Side-chain recognition between a nanobody and a bacterial DUF4242 domain

A phenylalanine, the only aromatic residue of the site, lay among loops and helices rich in glycine and alanine on a bacterial DUF4242 domain-containing protein. This surface was the target for a 126-residue nanobody. All structures and outcomes described here were computed, and no claim about binding was tested by experiment.

Target sequence: MHRYMVVRTFPAGALAGLDAAGKKAVNKCNSTHNVKWVYSYANADKTKTFCIYEGPNEQAIRDAAASNKIPVDDIIEIPVVLKPK

Starting nanobody: EVQLVESGGGLVQPGGSLRLSCAASGRTSSVKAYAWFRQAPGQEREFVAGIRVIGGTTLYADSVRGRFTNSRDNSKNTLYLQMNSLRAEDTAVYYCAADPDRVFSFYFFPRDVDYWGQGTLVTVSS

Here is the predicted structure of the unmutated complex.
């Protein structure tokens, strides 16, 4: 399992359905690809996201995104953790 | 195949209210969610409100939360959008949307919508 950051751009309001039920559906879809959503950061209007995943390879991350019908601007493997302490 | 017909648009003053309707017909049993989108001149279509068929959960864009109420009458297969406290920024063509082949209820991309209504114009002007 490797760690990836995915950059995405969304239309305004596109993430309105990402409540508990929506997150459950996303996590179920990701699990069929052996992909785990860890967490995401987003800008204030949720039109730009930086999503952290664990998965077997980059193709699995792309396949999970395709199954969820969400955009991919970039996928970057991020195996190194830099901590302030 | 799903057919969607919007009605209820018109001219209203700022602070006023309108109620939009969307009559759904055809193979509606496969629809997972319905949504309202709007398009102002020179803009892309943007999500306004959605409703999941199973569970009846209503979802709103931040720009309309607290002012608009989305509902569905199962017996008439009709969707309603109650729009209160209208602002000039709400002026747009309002579209009803449905997606029967996917969980449309957690990512609202206009390009992924299978079925659109013809639209109904709402003008908010003094």
């Amino acid at each position: 399992m490797h760690r990836y950051m995915v950059v995405r751009t969304f239309p305004a309001g596109a993430l309105a359905g990402l409540d508990a039920a929506g997150k459950k559906a996303v996590n179920k879809c990701n699990s069929t690809h052996n992909v785990k959503w860890v967490y995401s950061y987003a800008n204030a209007d949720k039109t730009k996201t930086f999503c952290i995943y664990e998965g077997p390879n980059e193709q699995a991350i792309r396949d999970a995104a395709a199954s969820n019908k969400i955009p991919v601007d970039d996928i970057i493997e991020i195996p190194v953790v830099l901590k302030p302490k | 195949e799903v057919q969607l017909v919007e009605s209820g648009g018109g001219l209203v003053q700022p602070g006023g209210s309108l109620r939009l309707s969307c009559a759904a017909s055809g193979r509606t049993s496969s629809v997972k969610a319905y949504a309202w989108f709007r398009q102002a001149p020179g803009q892309e279509r943007e999500f306004v409100a959605g409703i999941r068929v199973i569970g009846g959960t209503t979802l709103y864009a931040d720009s309309v939360r607290g002012r608009f109420t989305n509902s569905r009458d199962n017996s008439k297969n009709t969707l309603y959008l109650q729009m209160n406290s209208l602002r000039a920024e709400d002026t747009a063509v309002y579209y009803c949307a449905a997606d029967p082949d996917r969980v449309f209820s957690f990512y609202f991309f206009p390009r992924d919508v299978d079925y659109w209504g013809q639209g109904t114009l709402v003008t908010v002007s003094s």

Numbering runs sequentially along each chain, without an antibody scheme. At the start, nanobody residues 106 to 109 in CDR3 covered a largely nonpolar stretch of the target, while CDR2 and framework Phe47 met the target loop from Gly13 to Asp19. Each variant was made from, and compared with, the parent, meaning the best design up to that point.

The variant p.Arg102Asn+p.Phe106Trp was predicted to bind more weakly than the starting design. In CDR3, Arg102 had rested against target Lys69 despite their like charges, and Phe106 had covered target Gly22, Ala25 and Val26. No reliable pose emerged, so any relief of repulsion may have been outweighed by lost packing or the bulk of tryptophan.

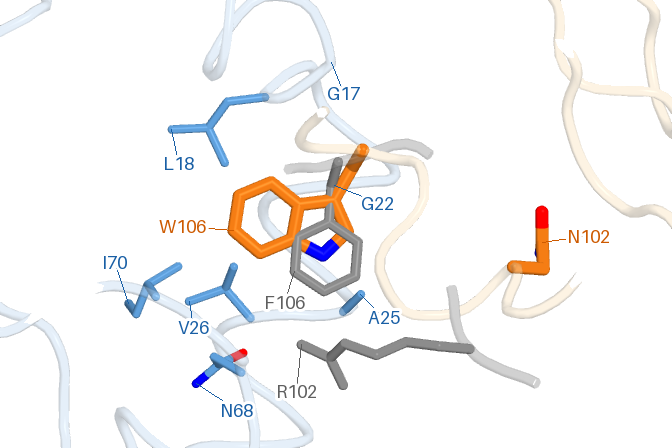
The replacements p.Arg102Asn+p.Phe106Trp near target Gly22, Val26 and Asn68, with old side chains gray, new ones orange and target residues blue. These views use one predicted model apiece and draw its polar contacts as dashes; the description keeps to bonds found in a majority of the models.

With p.Phe106Leu+p.Phe109Tyr, the nanobody underperformed in silico and could not be placed with confidence. Leucine offered the target helix at Gly22 less flat surface, while tyrosine brought a hydroxyl to a position that had faced nonpolar target Phe10, Pro11, Ile70 and Pro71. Either could have hurt.

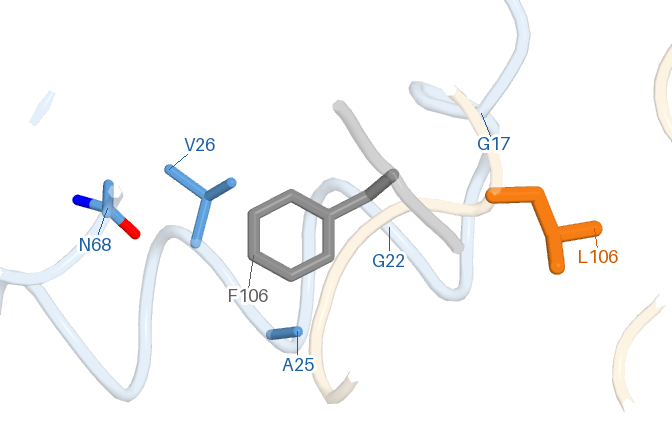
The replacement p.Phe106Leu, overlaid on the parent's pose, near target Gly22, Ala25 and Val26.

Next, p.Arg52Leu+p.Arg102Lys was predicted to bind more weakly. Arg52 in CDR2 had formed a salt bridge with target Asp19 and a hydrogen bond to the backbone of target Gly17. A leucine side chain can do neither, and lysine preserved the like charge beside target Lys69. The pose was uncertain.

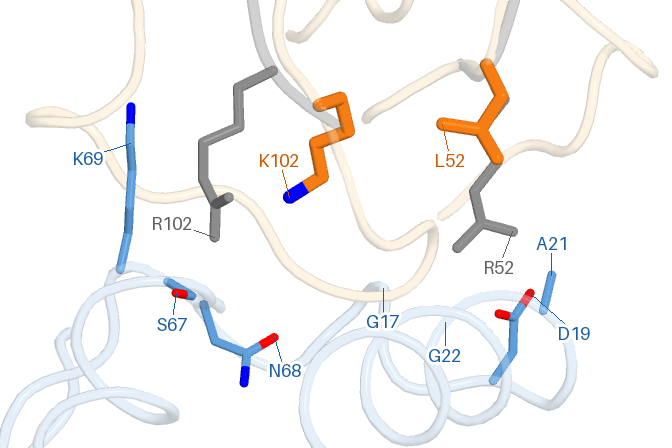
The pair p.Arg52Leu+p.Arg102Lys, overlaid on the parent's pose, near target Gly17, Asp19 and Lys69.

The combination p.Thr58Leu+p.Phe106Tyr outperformed the starting design in silico by a wide margin and became the parent. Position 58 in CDR2 had no lasting target contact before or after. Tyr106 still lay on target Gly22 and Ala25, though no longer on Val26, and nanobody Val103 gained packing against target Lys69. Tyrosine keeps the flat ring that suits small helix residues, but these contacts did not readily explain so large a gain.

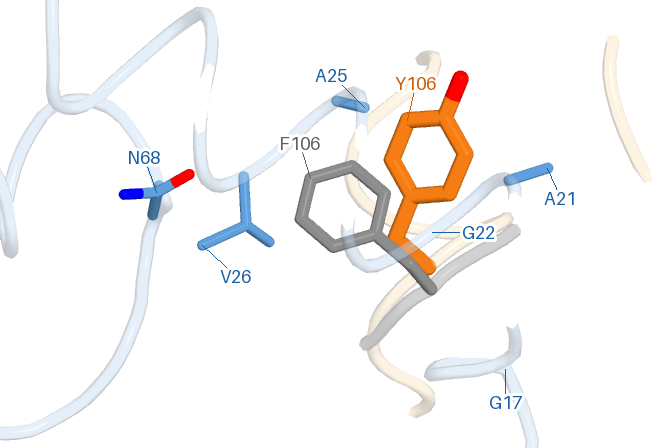
The replacement p.Phe106Tyr near target Gly22, Ala25, Val26 and Asn68.

For p.Phe108Met+p.Asp112Thr, both in CDR3, the prediction was weaker binding. Met108 kept the main-chain hydrogen bond to target Ala14, but packed on that residue instead of on Ala16 and Gly17. Position 112 only grazed target Lys69 in either form. A flexible chain probably covered the target loop less well than a ring.

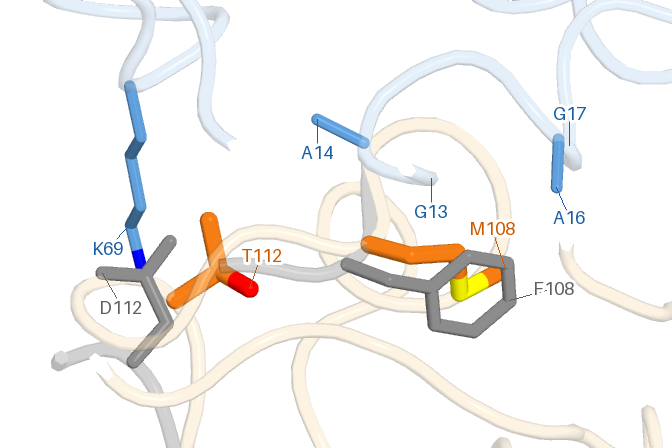
The pair p.Phe108Met+p.Asp112Thr near target Ala14, Ala16, Gly17 and Lys69.

The variant p.Leu59Trp+p.Pro110Val underperformed heavily in silico, with no dependable pose. Leu59 in CDR2 had packed on target Gly17, and Pro110 in CDR3 had just brushed target Pro11. Tryptophan may have crowded the interface, or losing proline may have loosened CDR3.

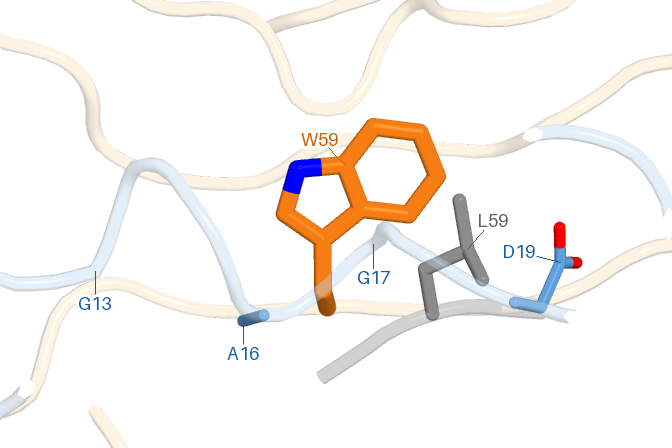
The replacement p.Leu59Trp near target Ala16, Gly17 and Asp19.

The CDR3 pair p.Asp101Glu+p.Val103Asp was predicted to bind more weakly. Asp101 had formed a salt bridge with target Lys69, and Val103 had packed on target Asn68 and Lys69. Neither new residue held a steady contact. Adding acid near a lysine was evidently not enough, perhaps because reach and nonpolar packing also mattered.

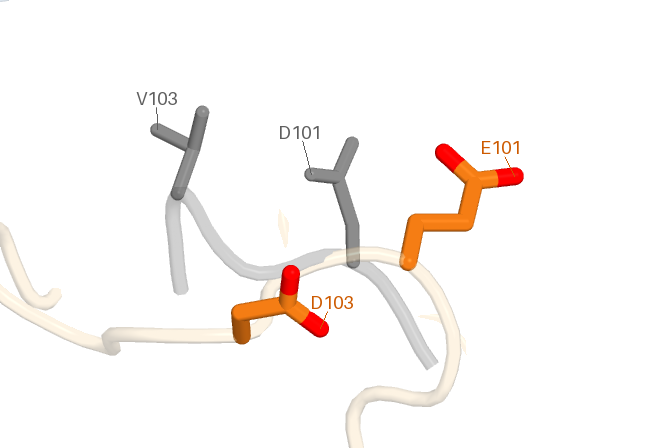
The pair p.Asp101Glu+p.Val103Asp, with the parent overlaid on the new pose and no target residue near enough to draw.

Much weaker binding was predicted for p.Arg52Gly+p.Arg111Ser, whose placement was unresolved. Glycine removed the side chain that had engaged target Gly17 and Asp19. Arg111 in CDR3 had only skimmed target Lys69 and Pro71, making position 52 the likelier source of the loss.

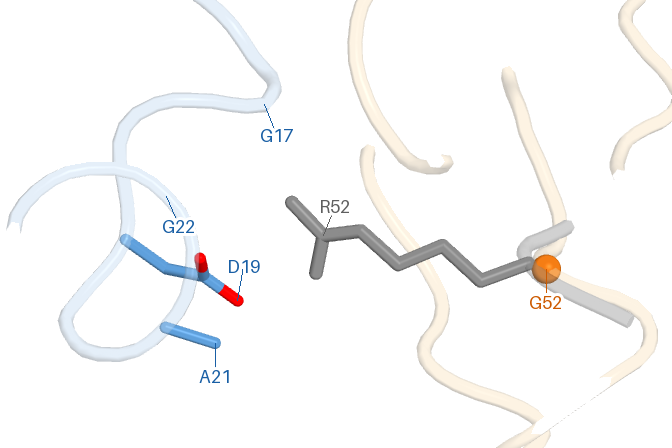
The replacement p.Arg52Gly, overlaid on the parent's pose, near target Gly17 and Asp19.

In silico, p.Arg52Leu+p.Val103Trp greatly underperformed the parent. It gave up the charge pairing with target Asp19 and put a large ring where valine had fitted against target Asn68 and Lys69. Without a trustworthy pose, the two effects could not be separated.

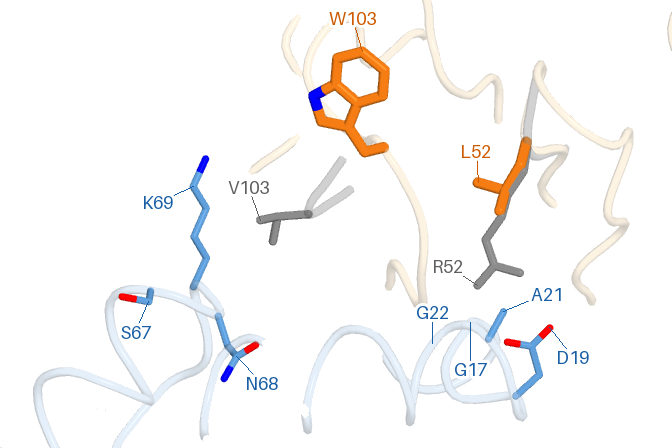
The pair p.Arg52Leu+p.Val103Trp, overlaid on the parent's pose, near target Asp19, Asn68 and Lys69.

The variant p.Tyr107Lys+p.Phe108Met was predicted to bind far more weakly and found no convincing pose. Tyr107 in CDR3 had nestled among target Phe10, Leu15, Leu18, Val26 and Ile70, a hydrophobic cluster where a charge would be costly to bury. Met108 had retained a pose in an earlier variant, which pointed toward the lysine.

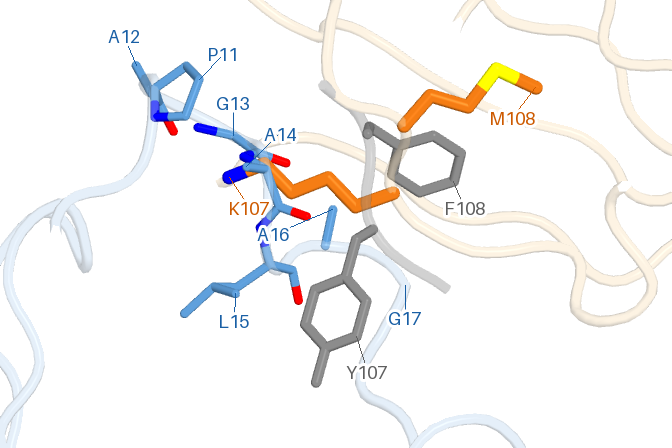
The pair p.Tyr107Lys+p.Phe108Met, overlaid on the parent's pose, near target Ala14, Leu15 and Gly17.

With p.Phe108Leu+p.Pro110Leu, the design underperformed markedly in silico, and its position on the target was doubtful. The ring that had covered target Ala16 and Gly17 was gone, as was the proline near target Pro11. Flatness and backbone rigidity may both have counted, and leucine supplied neither.

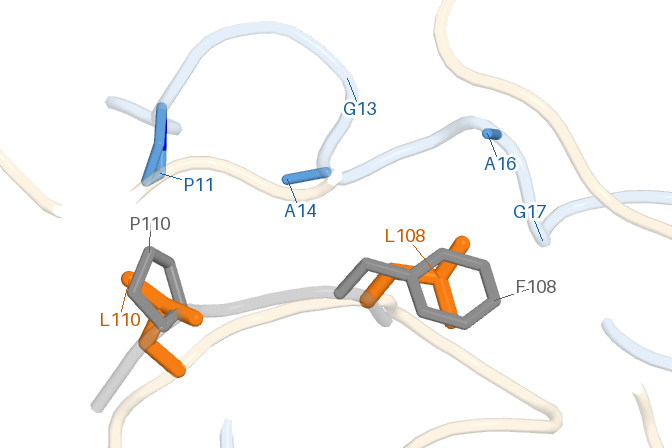
The pair p.Phe108Leu+p.Pro110Leu near target Pro11, Ala16 and Gly17.

The pair p.Gly55Glu+p.Phe109Ile was predicted to bind more tightly and became the parent. Position 55 in CDR2 remained without steady target contact. Ile109 kept target Phe10 and Ile70 but released Pro11 and Pro71. Meanwhile framework Glu46 packed on target Ala12, Phe47 formed a main-chain hydrogen bond with that residue, and Tyr107 reached target Asn68. The smaller side chain may have let the nanobody settle closer, although its effect was not isolated.

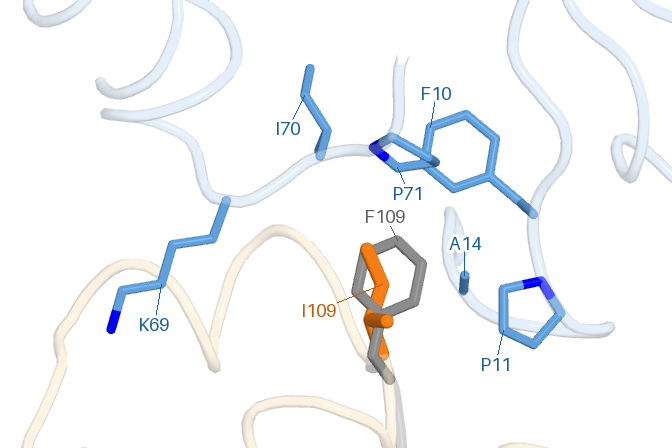
The replacement p.Phe109Ile near target Phe10, Pro11, Ile70 and Pro71.

The variant p.Leu59Ser+p.Val103Glu was predicted to bind much more weakly. Ser59 packed on target Ala16, which leucine had only grazed, but Glu103 lost valine's hold on target Asn68 and Lys69. The framework contacts with target Ala12 also vanished, as did that of Tyr107 with target Asn68. Like aspartate before it, glutamate appeared ill suited to position 103.

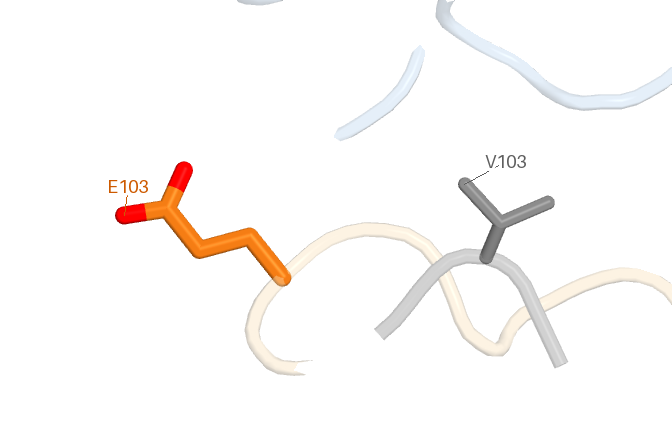
The replacement p.Val103Glu, with the parent overlaid on the new pose and no target residue near enough to draw.

The CDR3 pair p.Ile109Thr+p.Arg111Ile underperformed sharply in silico. Thr109 kept target Phe10 and hydrogen-bonded to the backbone of target Lys69, but lost Ile70. Ile111 packed on target Lys69, Ile70 and Pro71, which arginine had scarcely touched. The new contacts did not compensate, possibly because a hydroxyl was unwelcome in the nonpolar surroundings of position 109.

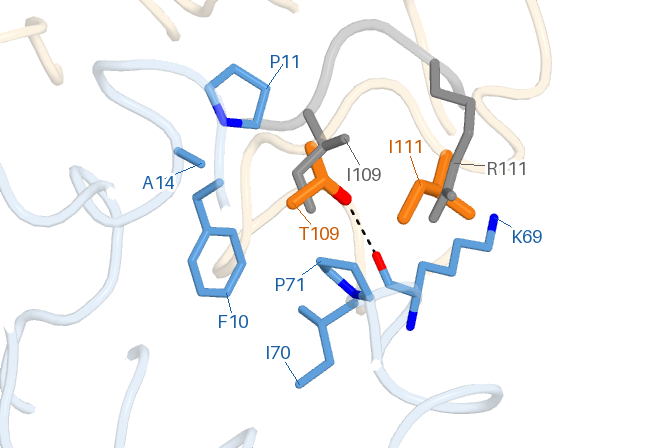
The pair p.Ile109Thr+p.Arg111Ile near target Phe10, Lys69, Ile70 and Pro71.

For p.Tyr106Trp+p.Tyr107Gly, predicted binding was far weaker, and no pose was secure. Glycine withdrew the ring from the target cluster around Phe10, Leu15 and Ile70, probably leaving a cavity. Tryptophan enlarged the side chain over target Gly22 and Ala25 and may have added to the loss.

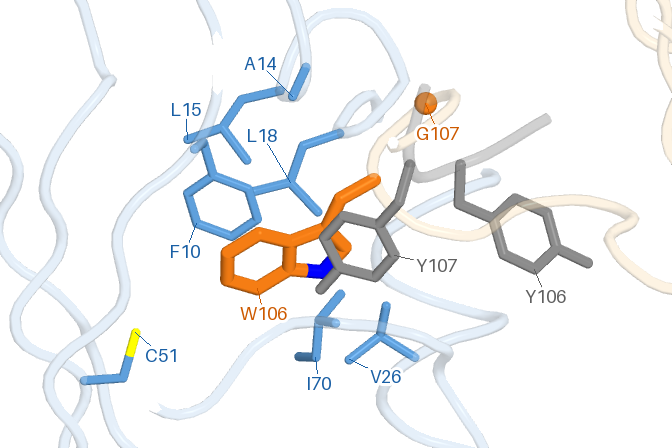
The pair p.Tyr106Trp+p.Tyr107Gly near target Phe10, Leu15, Val26 and Ile70.

The variant p.Arg52Thr+p.Ile109Val substantially underperformed in silico, without a settled pose. Threonine was uncharged and probably too short to bridge target Gly17 and Asp19 as arginine had, while valine offered less surface to target Phe10 and Ile70.

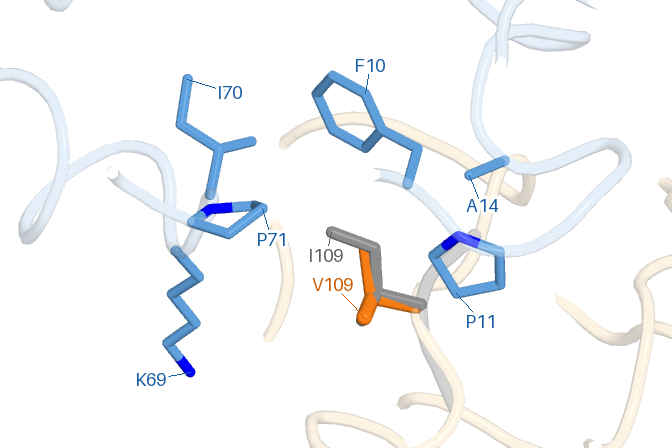
The replacement p.Ile109Val, overlaid on the parent's pose, near target Phe10 and Ile70.

With p.Leu59Tyr+p.Asp112Tyr, predicted binding was about unchanged, and the parent was retained. Tyr59 packed on target Gly17 and Asp19 and hydrogen-bonded to the latter, while Arg52 lost its bonds to both. Tyr112 packed on target Lys69 as aspartate had, Ile109 gained target Pro11, and Glu46 left target Ala12. One partner for Asp19 seemed to have been traded for another.

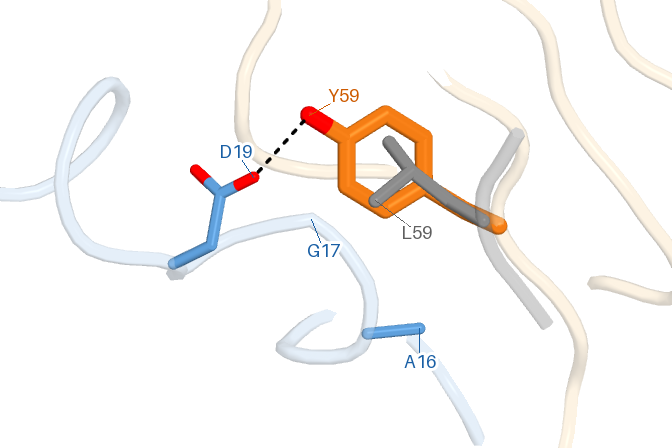
The replacement p.Leu59Tyr near target Ala16, Gly17 and Asp19.

The variant p.Ile54Gly+p.Asp112Asn was predicted to bind much more tightly and became the parent. Asn112 kept the packing on target Lys69 and added a hydrogen bond to its backbone, while Phe108 lost target Ala16. A neutral residue may approach a backbone carbonyl more easily than an acid can. Position 54 had no persistent target contact in either form, but glycine could have contributed by reshaping CDR2.

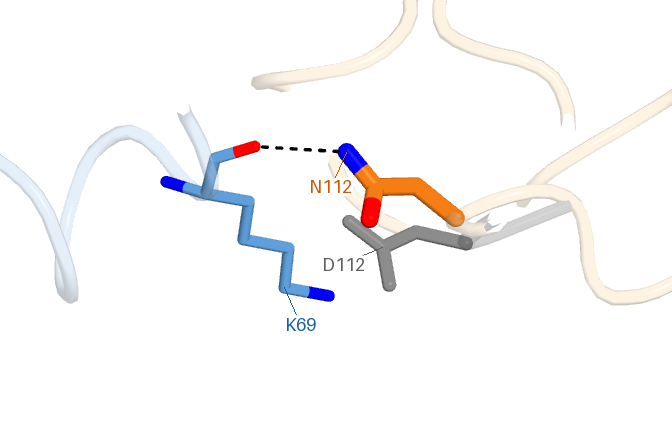
The replacement p.Asp112Asn beside target Lys69.

The pair p.Arg52Gln+p.Asn112Trp underperformed severely in silico. Trp112 preserved both the packing and the hydrogen bond at target Lys69, showing that the bond did not require asparagine. Gln52, however, held neither target Gly17 nor Asp19, and Tyr106 and Tyr107 lost target Val26 and Asn68, respectively. The missing arginine was the more plausible cause.

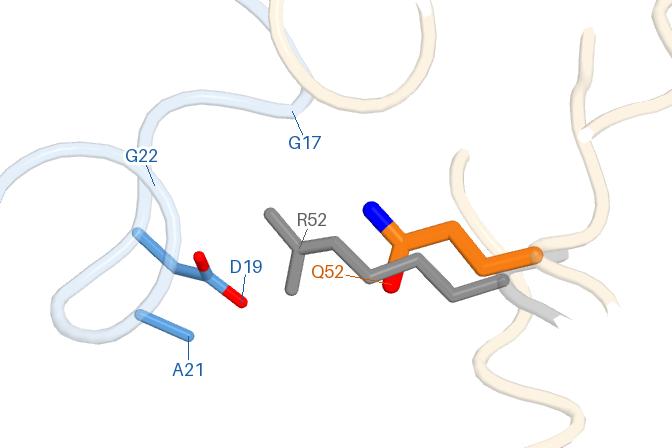
The replacement p.Arg52Gln near target Gly17 and Asp19.

The best design overall carried p.Ile54Gly+p.Gly55Glu+p.Thr58Leu+p.Phe106Tyr+p.Phe109Ile+p.Asp112Asn and was predicted to bind far more tightly than the start. In its confidently modelled interface, Tyr106 covered target Val26 and hydrogen-bonded to target Asn68, Pro110 packed on target Pro11, and framework Asp62 formed a salt bridge with target Lys46.

Final nanobody: EVQLVESGGGLVQPGGSLRLSCAASGRTSSVKAYAWFRQAPGQEREFVAGIRVGEGTLLYADSVRGRFTNSRDNSKNTLYLQMNSLRAEDTAVYYCAADPDRVFSYYFIPRNVDYWGQGTLVTVSS

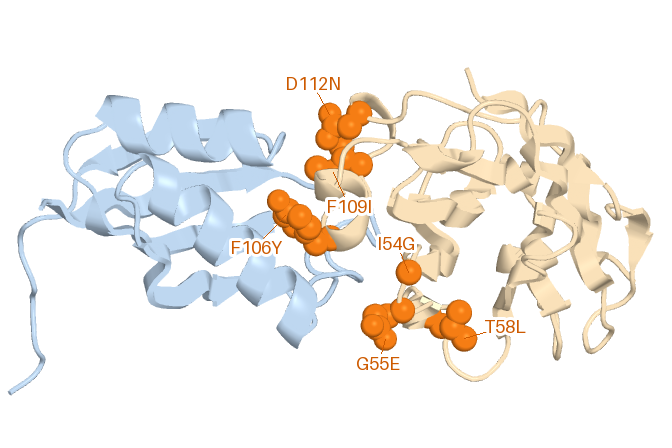
The final complex, with the target pale blue, the nanobody pale orange and side chains that differ from the start as orange spheres.

Although replacements always came in pairs, the predictions favored a consistent CDR3 core: tyrosine at 106 over the target helix, tyrosine at 107 in the hydrophobic cluster, phenylalanine at 108 along the target loop, and isoleucine at 109 against target Phe10 and Ile70, followed by proline at 110. Around that core they favored Arg52 opposite target Asp19, framework Glu46 and Phe47 against target Ala12, and Asp101, Val103 and Asn112 beside target Asn68 and Lys69. The replacements at 54, 55 and 58 accompanied gains without making steady target contacts, so their value remained uncertain.

The predictions weighed against replacing Arg52 or Pro110, and against acids at 103, tryptophan at 59, 103 or 106, nonaromatic residues at 106 to 108, and hydroxyl-bearing or shorter side chains at 109. In the models, this target preferred well-fitted nonpolar surfaces, with charges and hydrogen bonds placed around their edges.